# An antibody Fv against a helix-turn-helix regulator

A lone methionine sits among the arginines and lysines of this strongly basic site on a helix-turn-helix transcriptional regulator from Enterobacterales.

Target sequence: MDKKYKIIRAREVMNLIGFRARSSFDYFYKDPENHFPAPVNITKSRYGWVSSEVDAWLAERLEARGRNNPGKDA

Starting Fv: VH: QVQLQESGPGLVKPSETLSLTCAVSGYSIASDSLLGWIRQPPGKGLEWIGSIDDEDNTYYNPSLKSRVTISVDTSKNQFSLKLSSVTAADTAVYYCAGYFRESPDSDNWGQGTLVTVSS VL: QSVLTQPPSVSAAPGQKVTISCSGSSSNDDDDYISWYQQLPGTAPKKLIYDDDFRPSGIPDRFSGSKSGTSATLGITGLQTGDEADYYCGTLDITDKWVFGGGTKLEIK

Computed backbone of the complex, before any changes:
């Protein structure tokens, strides 16, 4: 049974969720109202985000968009 | 926004202990941080002396380890350096610095303080 | 312990571009986050780049960082005479020890 945790760094996370400014991303992920996954510490200098947790957070946002925009009529 | 400021005597006699304190403002050193001392002999490069983290783990340059003690006082938001048995080779500008992983934009250095070891 | 190697000096004319290299000594250095510092004469080091390629607030975009494998590079475009300084790369290694390069003197000629 393979269990894989992929750690991605801030630039990759920013690209995935559409942030260009590091300071904006920093404020965003630290705001508890956004429920963004917290980073994982490997060492004092080496940290990152678990890719599947970022994906799950995005999936919840896509579900919320579906609730707010149920199928269009013609 | 984070500021660090060294203080301590600028002149130390050979064989005595060099003692410096760094006051930190704008960030709680009890938070996720790694606090360090770096020195620079006149005209030379940067030499890391040692560090202490928010869990009280210490890290020392192996070439200095037997002479170095770094400690933290979270109630004063300060950390300190003691370097024992100094010689003229320990004359340098001493900097305190912080690695603040939660605020990497805020990794700051103090202004530095010259410590001269002279008989 | 990790070693970061920098050229002792580089030079360029005003308005030109320069790059300063910072090479690690082992494969573990691939994963290190590299910072770059500028030290003007008589001053404390100032952070120019963190986490390989991010600029702190207030650092102009003519300063850039990049990293490929164990090699990191600081790029400076539109060189000005005020850029004449010593430049250091630095990191925390896998054992959480601070490591600095030997420094590079930038001469503007």
């Amino acid at each position: 049974m393979d269990k894989k945790y992929k750690i991605i760094r801030a630039r990759e996370v920013m690209n995935l969720i559409g942030f260009r400014a590091r300071s904006s991303f920093d404020y965003f992920y630290k705001d508890p109202e956004n429920h963004f996954p917290a980073p994982v510490n490997i060492t004092k200098s080496r940290y990152g985000w678990v890719s599947s947790e970022v994906d799950a957070w995005l999936a919840e946002r896509l579900e919320a968009r579906g609730r707010n925009n149920p199928g269009k009529d013609a | 926004q984070v500021q660090l400021q060294e203080s301590g005597p600028g002149l130390v006699k050979p064989s005595e202990t060099l003692s410096l304190t760094c006051a930190v403002s704008g960030y709680s050193i009890a938070s996720d941080s790694l606090l360090g001392w770096i020195r620079q002999p006149p005209g030379k490069g940067l030499e890391w002396i040692g560090s202490i983290d928010d869990e009280d783990n210490t890290y020392y340059n192996p070439s200095l380890k037997s002479r170095v003690t770094i400690s933290v006082d979270t109630s004063k938001n300060q950390f300190s350096l003691k370097l024992s048995s100094v010689t003229a080779a320990d004359t340098a500008v001493y900097y305190c610095a912080g690695y603040f992983r939660e605020s990497p934009d805020s990794d700051n250095w103090g202004q530095g303080t010259l410590v001269t070891v002279s008989s | 312990q990790s070693v970061l190697t920098q050229p002792p000096s580089v030079s360029a004319a005003p308005g030109q571009k320069v790059t300063i290299s910072c090479s690690g000594s082992s494969s573990n250095d691939d994963d290190d986050y590299i910072s770059w510092y500028q030290q003007l004469p008589g001053t404390a080091p100032k952070k120019l780049i963190y986490d390989d390629d991010f600029r702190p607030s207030g650092i102009p975009d003519r300063f850039s960082g990049s990293k490929s494998g164990t090699s990191a590079t600081l790029g400076i475009t539109g060189l000005q005479t005020g850029d004449e300084a010593d430049y250091y790369c630095g990191t925390l290694d896998i054992t959480d020890k601070w490591v600095f390069g030997g420094g590079t003197k930038l001469e503007i000629k």

Every structure and binding effect here was computed, not measured. Numbering is sequential along each chain, with no antibody scheme applied. Binder residues are labelled VH or VL, and unlabelled residues belong to the target. Each candidate made one substitution in the template, meaning the best design up to that point.

## The aromatic contacts and their neighbours

The way I read the prediction, VL Y33E was a loss for binding. This CDR-L1 tyrosine had rested against target R9, S45, R46 and Y47 and hydrogen-bonded to the Y47 backbone. Glutamate offered only a salt bridge to R9, probably a poor exchange for the broad face of a ring.

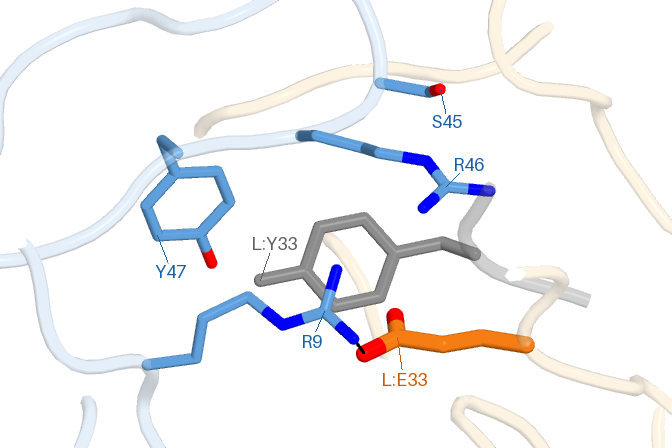
VL Y33E beside target R9, S45, R46 and Y47, with the old side chain gray, the new one orange and target residues blue. Only one of the repeated predictions is pictured each time, with dashes for its possible hydrogen bonds; the text follows the consensus of the predictions, so the two can differ.

With VL F54L in place, the binder was predicted to underperform the template. The CDR-L2 phenylalanine had covered target M14 and the nearby R11 and R22. The leucine variant could not be placed reliably on the target, so I can only suspect that the smaller side chain covered this patch less well.

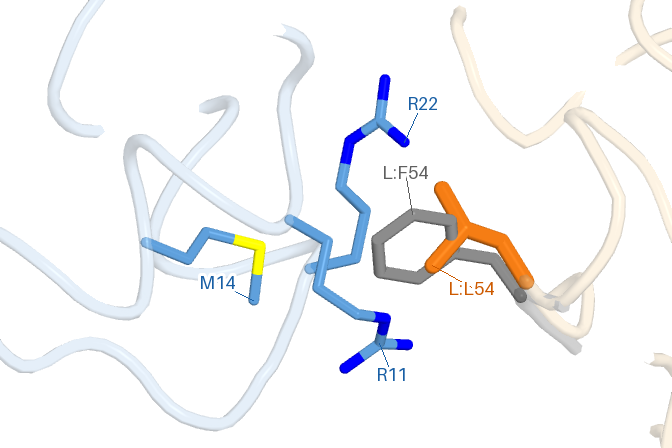
VL F54L laid onto the template's pose, with target R11, M14 and R22.

The predicted affinity conferred by VH R101Y trailed far behind the template's. From CDR-H3, the arginine had hydrogen-bonded to target N41 while lying against Y47. A rigid tyrosine may be unable to do both, though the modelled complex was too uncertain to show what it did instead.

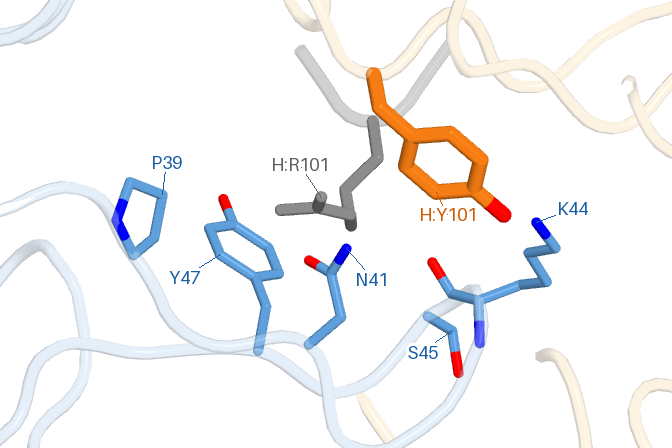
VH R101Y laid onto the template's pose, with target P39, N41, K44, S45 and Y47.

With VL D51N in place, the target was expected to be engaged less well than by the template. The CDR-L2 aspartate had formed a salt bridge with target R22 and a hydrogen bond with Y47, whereas asparagine only grazed R22. VL Y33 also stopped resting against Y47, among other shifts, so I would not blame the missing charge alone.

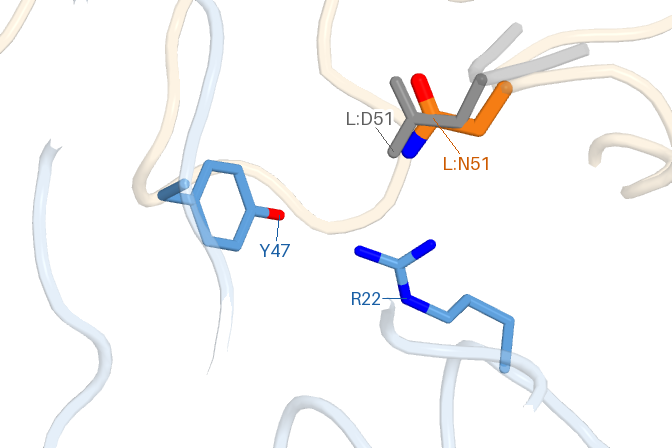
VL D51N with target R22 and Y47.

## Around target K44

As I read the calculation, VH D32N was a non-event for binding. Neutralising this CDR-H1 aspartate removed its salt bridge to target K44. VH D53 and VH D54 still paired with that lysine, and VL D29 gained a bridge to R46, either of which may have compensated. The template stayed unchanged.

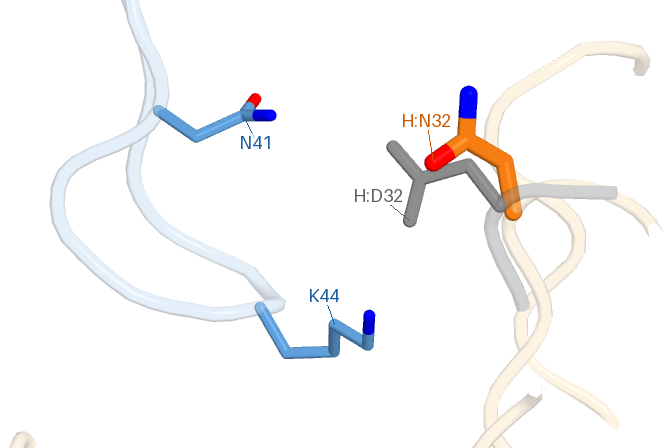
VH D32N with target N41 and K44.

Carrying VL D96H, the modelled binder appeared roughly to match the template. Histidine in CDR-L3 still leaned on target K44 but lost the aspartate's hydrogen bond to its backbone, and the bridge from VH D53 to K44 went too. This suggested that K44 had polar partners to spare. The substitution was not kept.

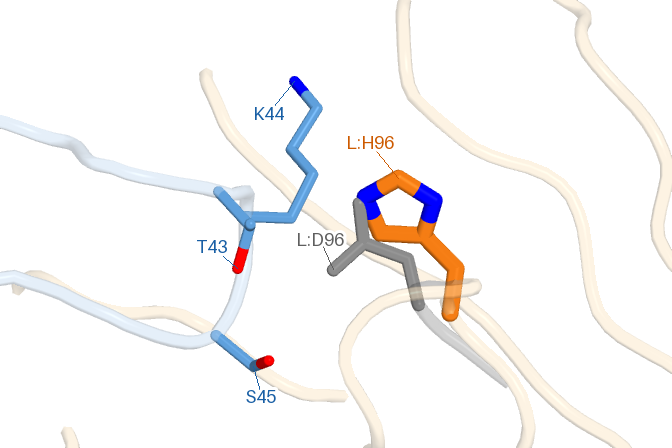
VL D96H with target T43, K44 and S45.

## The rim at CDR-L1 and CDR-H3

The computed affinity with VL D29F exceeded that of the template. Neither side chain at this CDR-L1 position held a lasting contact with the target. Elsewhere, VL D96 gained a hydrogen bond to T43, while VH D53 lost its bridge to K44 and VL D31 came away from R46. These shifts did not clearly explain the gain. The candidate became the template.

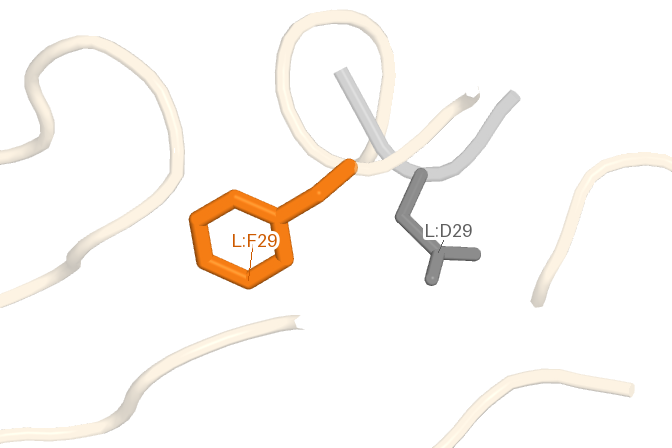
VL D29F, with no target residue close enough to draw.

With VH E102G in place, the target was predicted to be held less well than by the new template. This CDR-H3 position hydrogen-bonded to target K30 through its own backbone, and glycine preserved that bond. The cost may have come from a floppier loop or from removing negative charge near a basic surface.

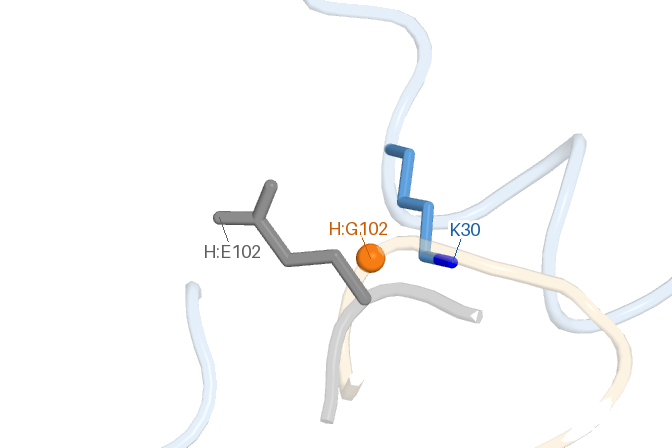
VH E102G with target K30.

The way I saw it, VL D31P was a predicted gain for binding. The aspartate's backbone had hydrogen-bonded to target R9, while proline made no persistent contact. VL D32 gave up its bridge to R46 and settled against R9, and VL Y33 lost hydrogen bonds to R9 and the Y47 backbone. Those losses hardly explained a gain, but proline may have stiffened CDR-L1 in a useful shape. It joined VL D29F in the template.

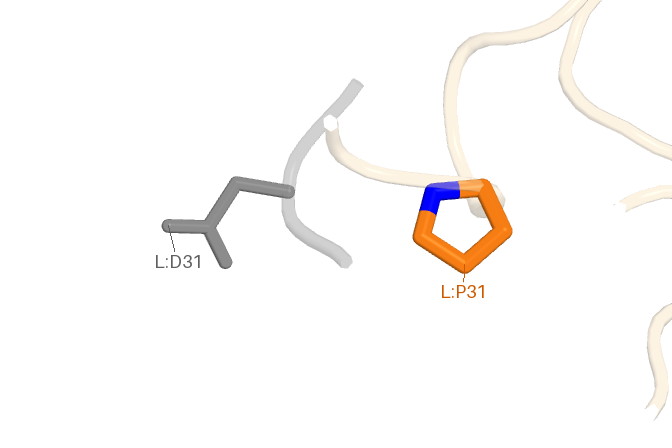
VL D31P, with the old binder laid onto the new pose and no target residue close enough to draw.

## The surface between target R9 and R22

With VL F54L placed in this later template, the binder was predicted to underperform it by a wide margin. Phenylalanine had by now spanned target A10, R11, M14 and R22, but leucine reached only R22. Hydrophobicity alone seemed insufficient: a flat ring can lie against both methionine and arginine side chains in a way a shorter, branched group cannot easily copy.

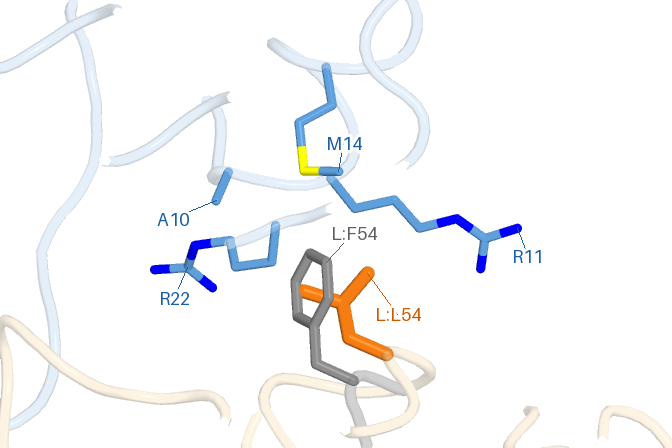
VL F54L with target A10, R11, M14 and R22.

The expected affinity conferred by VL D32N fell short of the template's. Aspartate had lain against target R9 and bonded to it through its backbone, while asparagine made just a hydrogen bond. VL Y33 and VL D51 regained contacts with Y47, but VL L92 lost its backbone bond to R46. I suspect that negative charge mattered so close to these arginines.

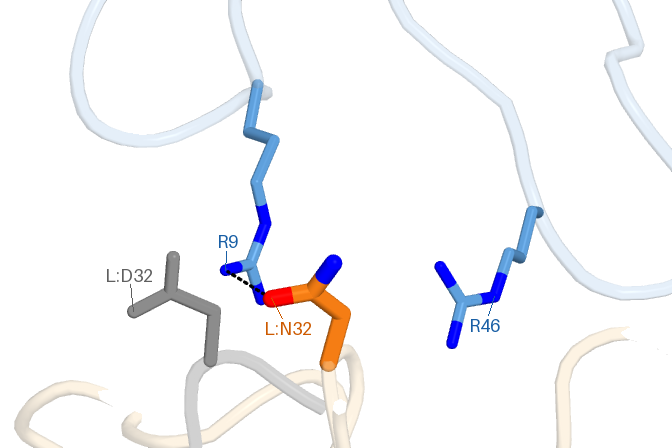
VL D32N with target R9 and R46.

With VL D51S in place, the modelled target was engaged about as well as by the template. Serine gave up the salt bridge to target R22 and put nothing in its place, so the bridge looked dispensable here. The earlier asparagine penalty may have reflected that side chain's shape, or a template in which VL D51 also bonded to Y47. Aspartate was retained.

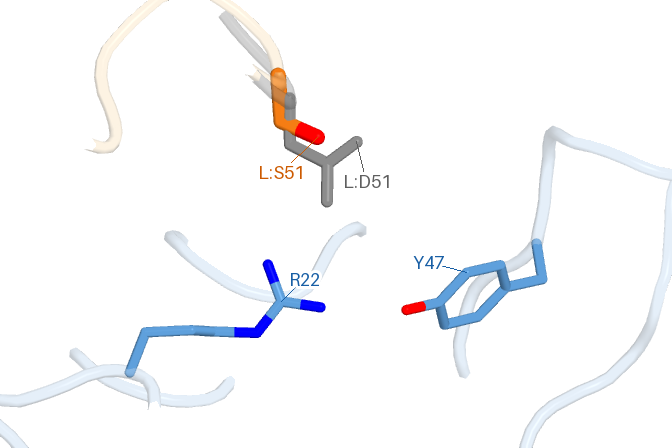
VL D51S with target R22 and Y47.

## Alongside the target's T43–R46 loop

To my eye, the prediction made VL D93E a loss for binding. The CDR-L3 aspartate had only brushed target R46, and glutamate brushed S45 and R46. Such faint contacts explained little, though with the charge unchanged, the extra length may have suited the loop poorly.

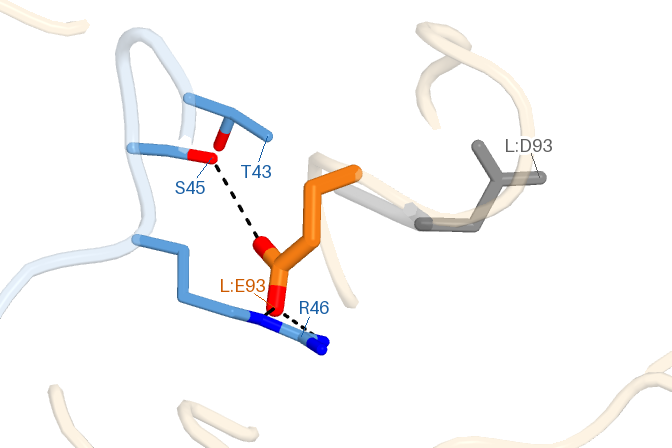
VL D93E with target T43, S45 and R46.

With VH L34G in place, the binder appeared about level with the template in the calculation. The CDR-H1 leucine had only skimmed target K44, so glycine had little direct contact to lose. VL D32 also let go of R9 without evident cost. The substitution was not carried forward.

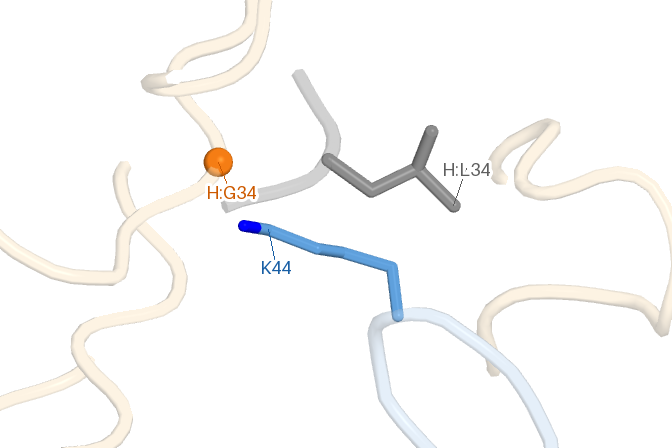
VH L34G with target K44.

## CDR-L1 and the far end of CDR-L2

The predicted affinity conferred by VL Y33S trailed that of the template. Tyrosine had lain against target R9 and R46, whereas serine only hydrogen-bonded to R9. VL F54 also lost touch with A10, and new polar contacts to R46 and T43 did not make up the difference. As with glutamate, a polar link seemed no substitute for the ring.

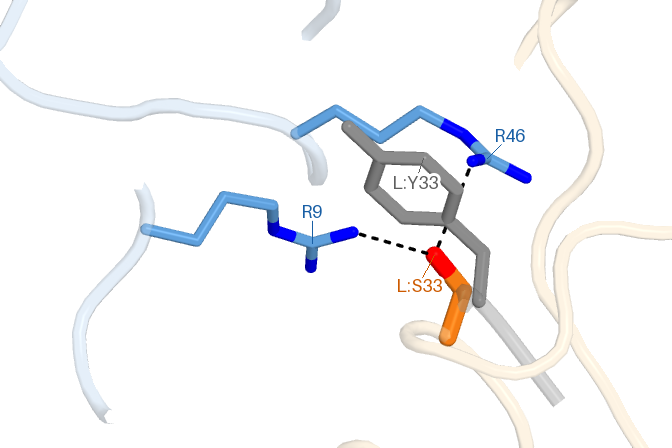
VL Y33S with target R9 and R46.

With VL P56A in place, the target was predicted to be engaged better than by the template. Neither residue at this CDR-L2 position made a sustained target contact. VL T91 gained a hydrogen bond to R46, while VL D32 lost its backbone bond and close fit to R9. Any benefit was presumably indirect, perhaps from freeing a backbone that proline had constrained. Alanine was kept.

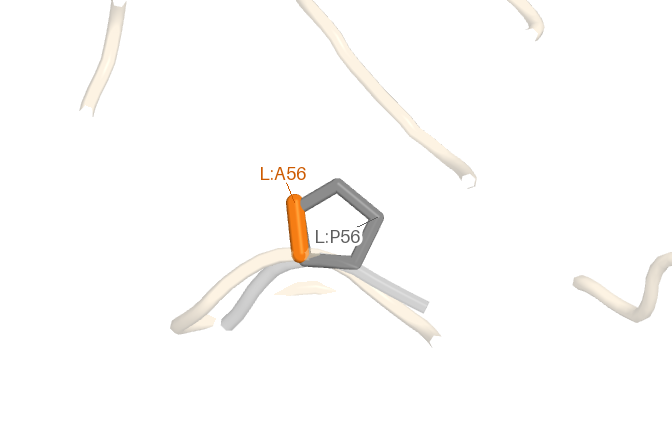
VL P56A, with no target residue close enough to draw.

## The whole interface

The best design carried VL D29F+D31P+P56A. It was predicted to bind far better than the starting Fv, and its interface was modelled with confidence.

Final Fv: VH: QVQLQESGPGLVKPSETLSLTCAVSGYSIASDSLLGWIRQPPGKGLEWIGSIDDEDNTYYNPSLKSRVTISVDTSKNQFSLKLSSVTAADTAVYYCAGYFRESPDSDNWGQGTLVTVSS VL: QSVLTQPPSVSAAPGQKVTISCSGSSSNFDPDYISWYQQLPGTAPKKLIYDDDFRASGIPDRFSGSKSGTSATLGITGLQTGDEADYYCGTLDITDKWVFGGGTKLEIK

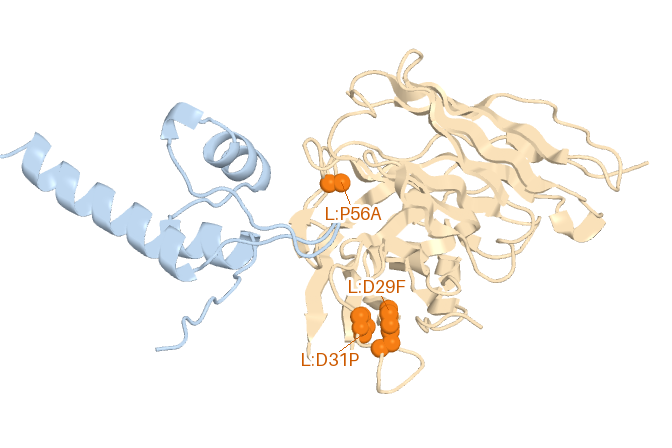
The final complex, with the target pale blue, the binder pale orange and the side chains that differ from the start as orange spheres.

The predictions favoured aromatic rings at VL Y33, against target R9 and R46, and at VL F54, over the M14 patch. They also favoured the long arginine at VH R101, reaching N41 and Y47.

Acidic side chains surrounded these anchors. In the final model, VL D32 and VL D52 paired with R9, VL D53 with R11, VL D51 with R22, VH E102 with K30, and VH D32 and VH D54 with K44. Of those tested, VL D32 and VH E102 looked worth keeping, whereas VH D32 tolerated asparagine and VL D51 tolerated serine. All the computed gains came from VL loop positions whose new side chains made no lasting target contact, which pointed to loop shape as the thing to tune.

On these predictions, I would avoid replacing either ring with a smaller side chain, putting tyrosine at VH R101 or glycine at VH E102, using asparagine at VL D32 or VL D51, or lengthening VL D93. Even on so basic a surface, the models preferred the ring at VL Y33 to an extra salt bridge.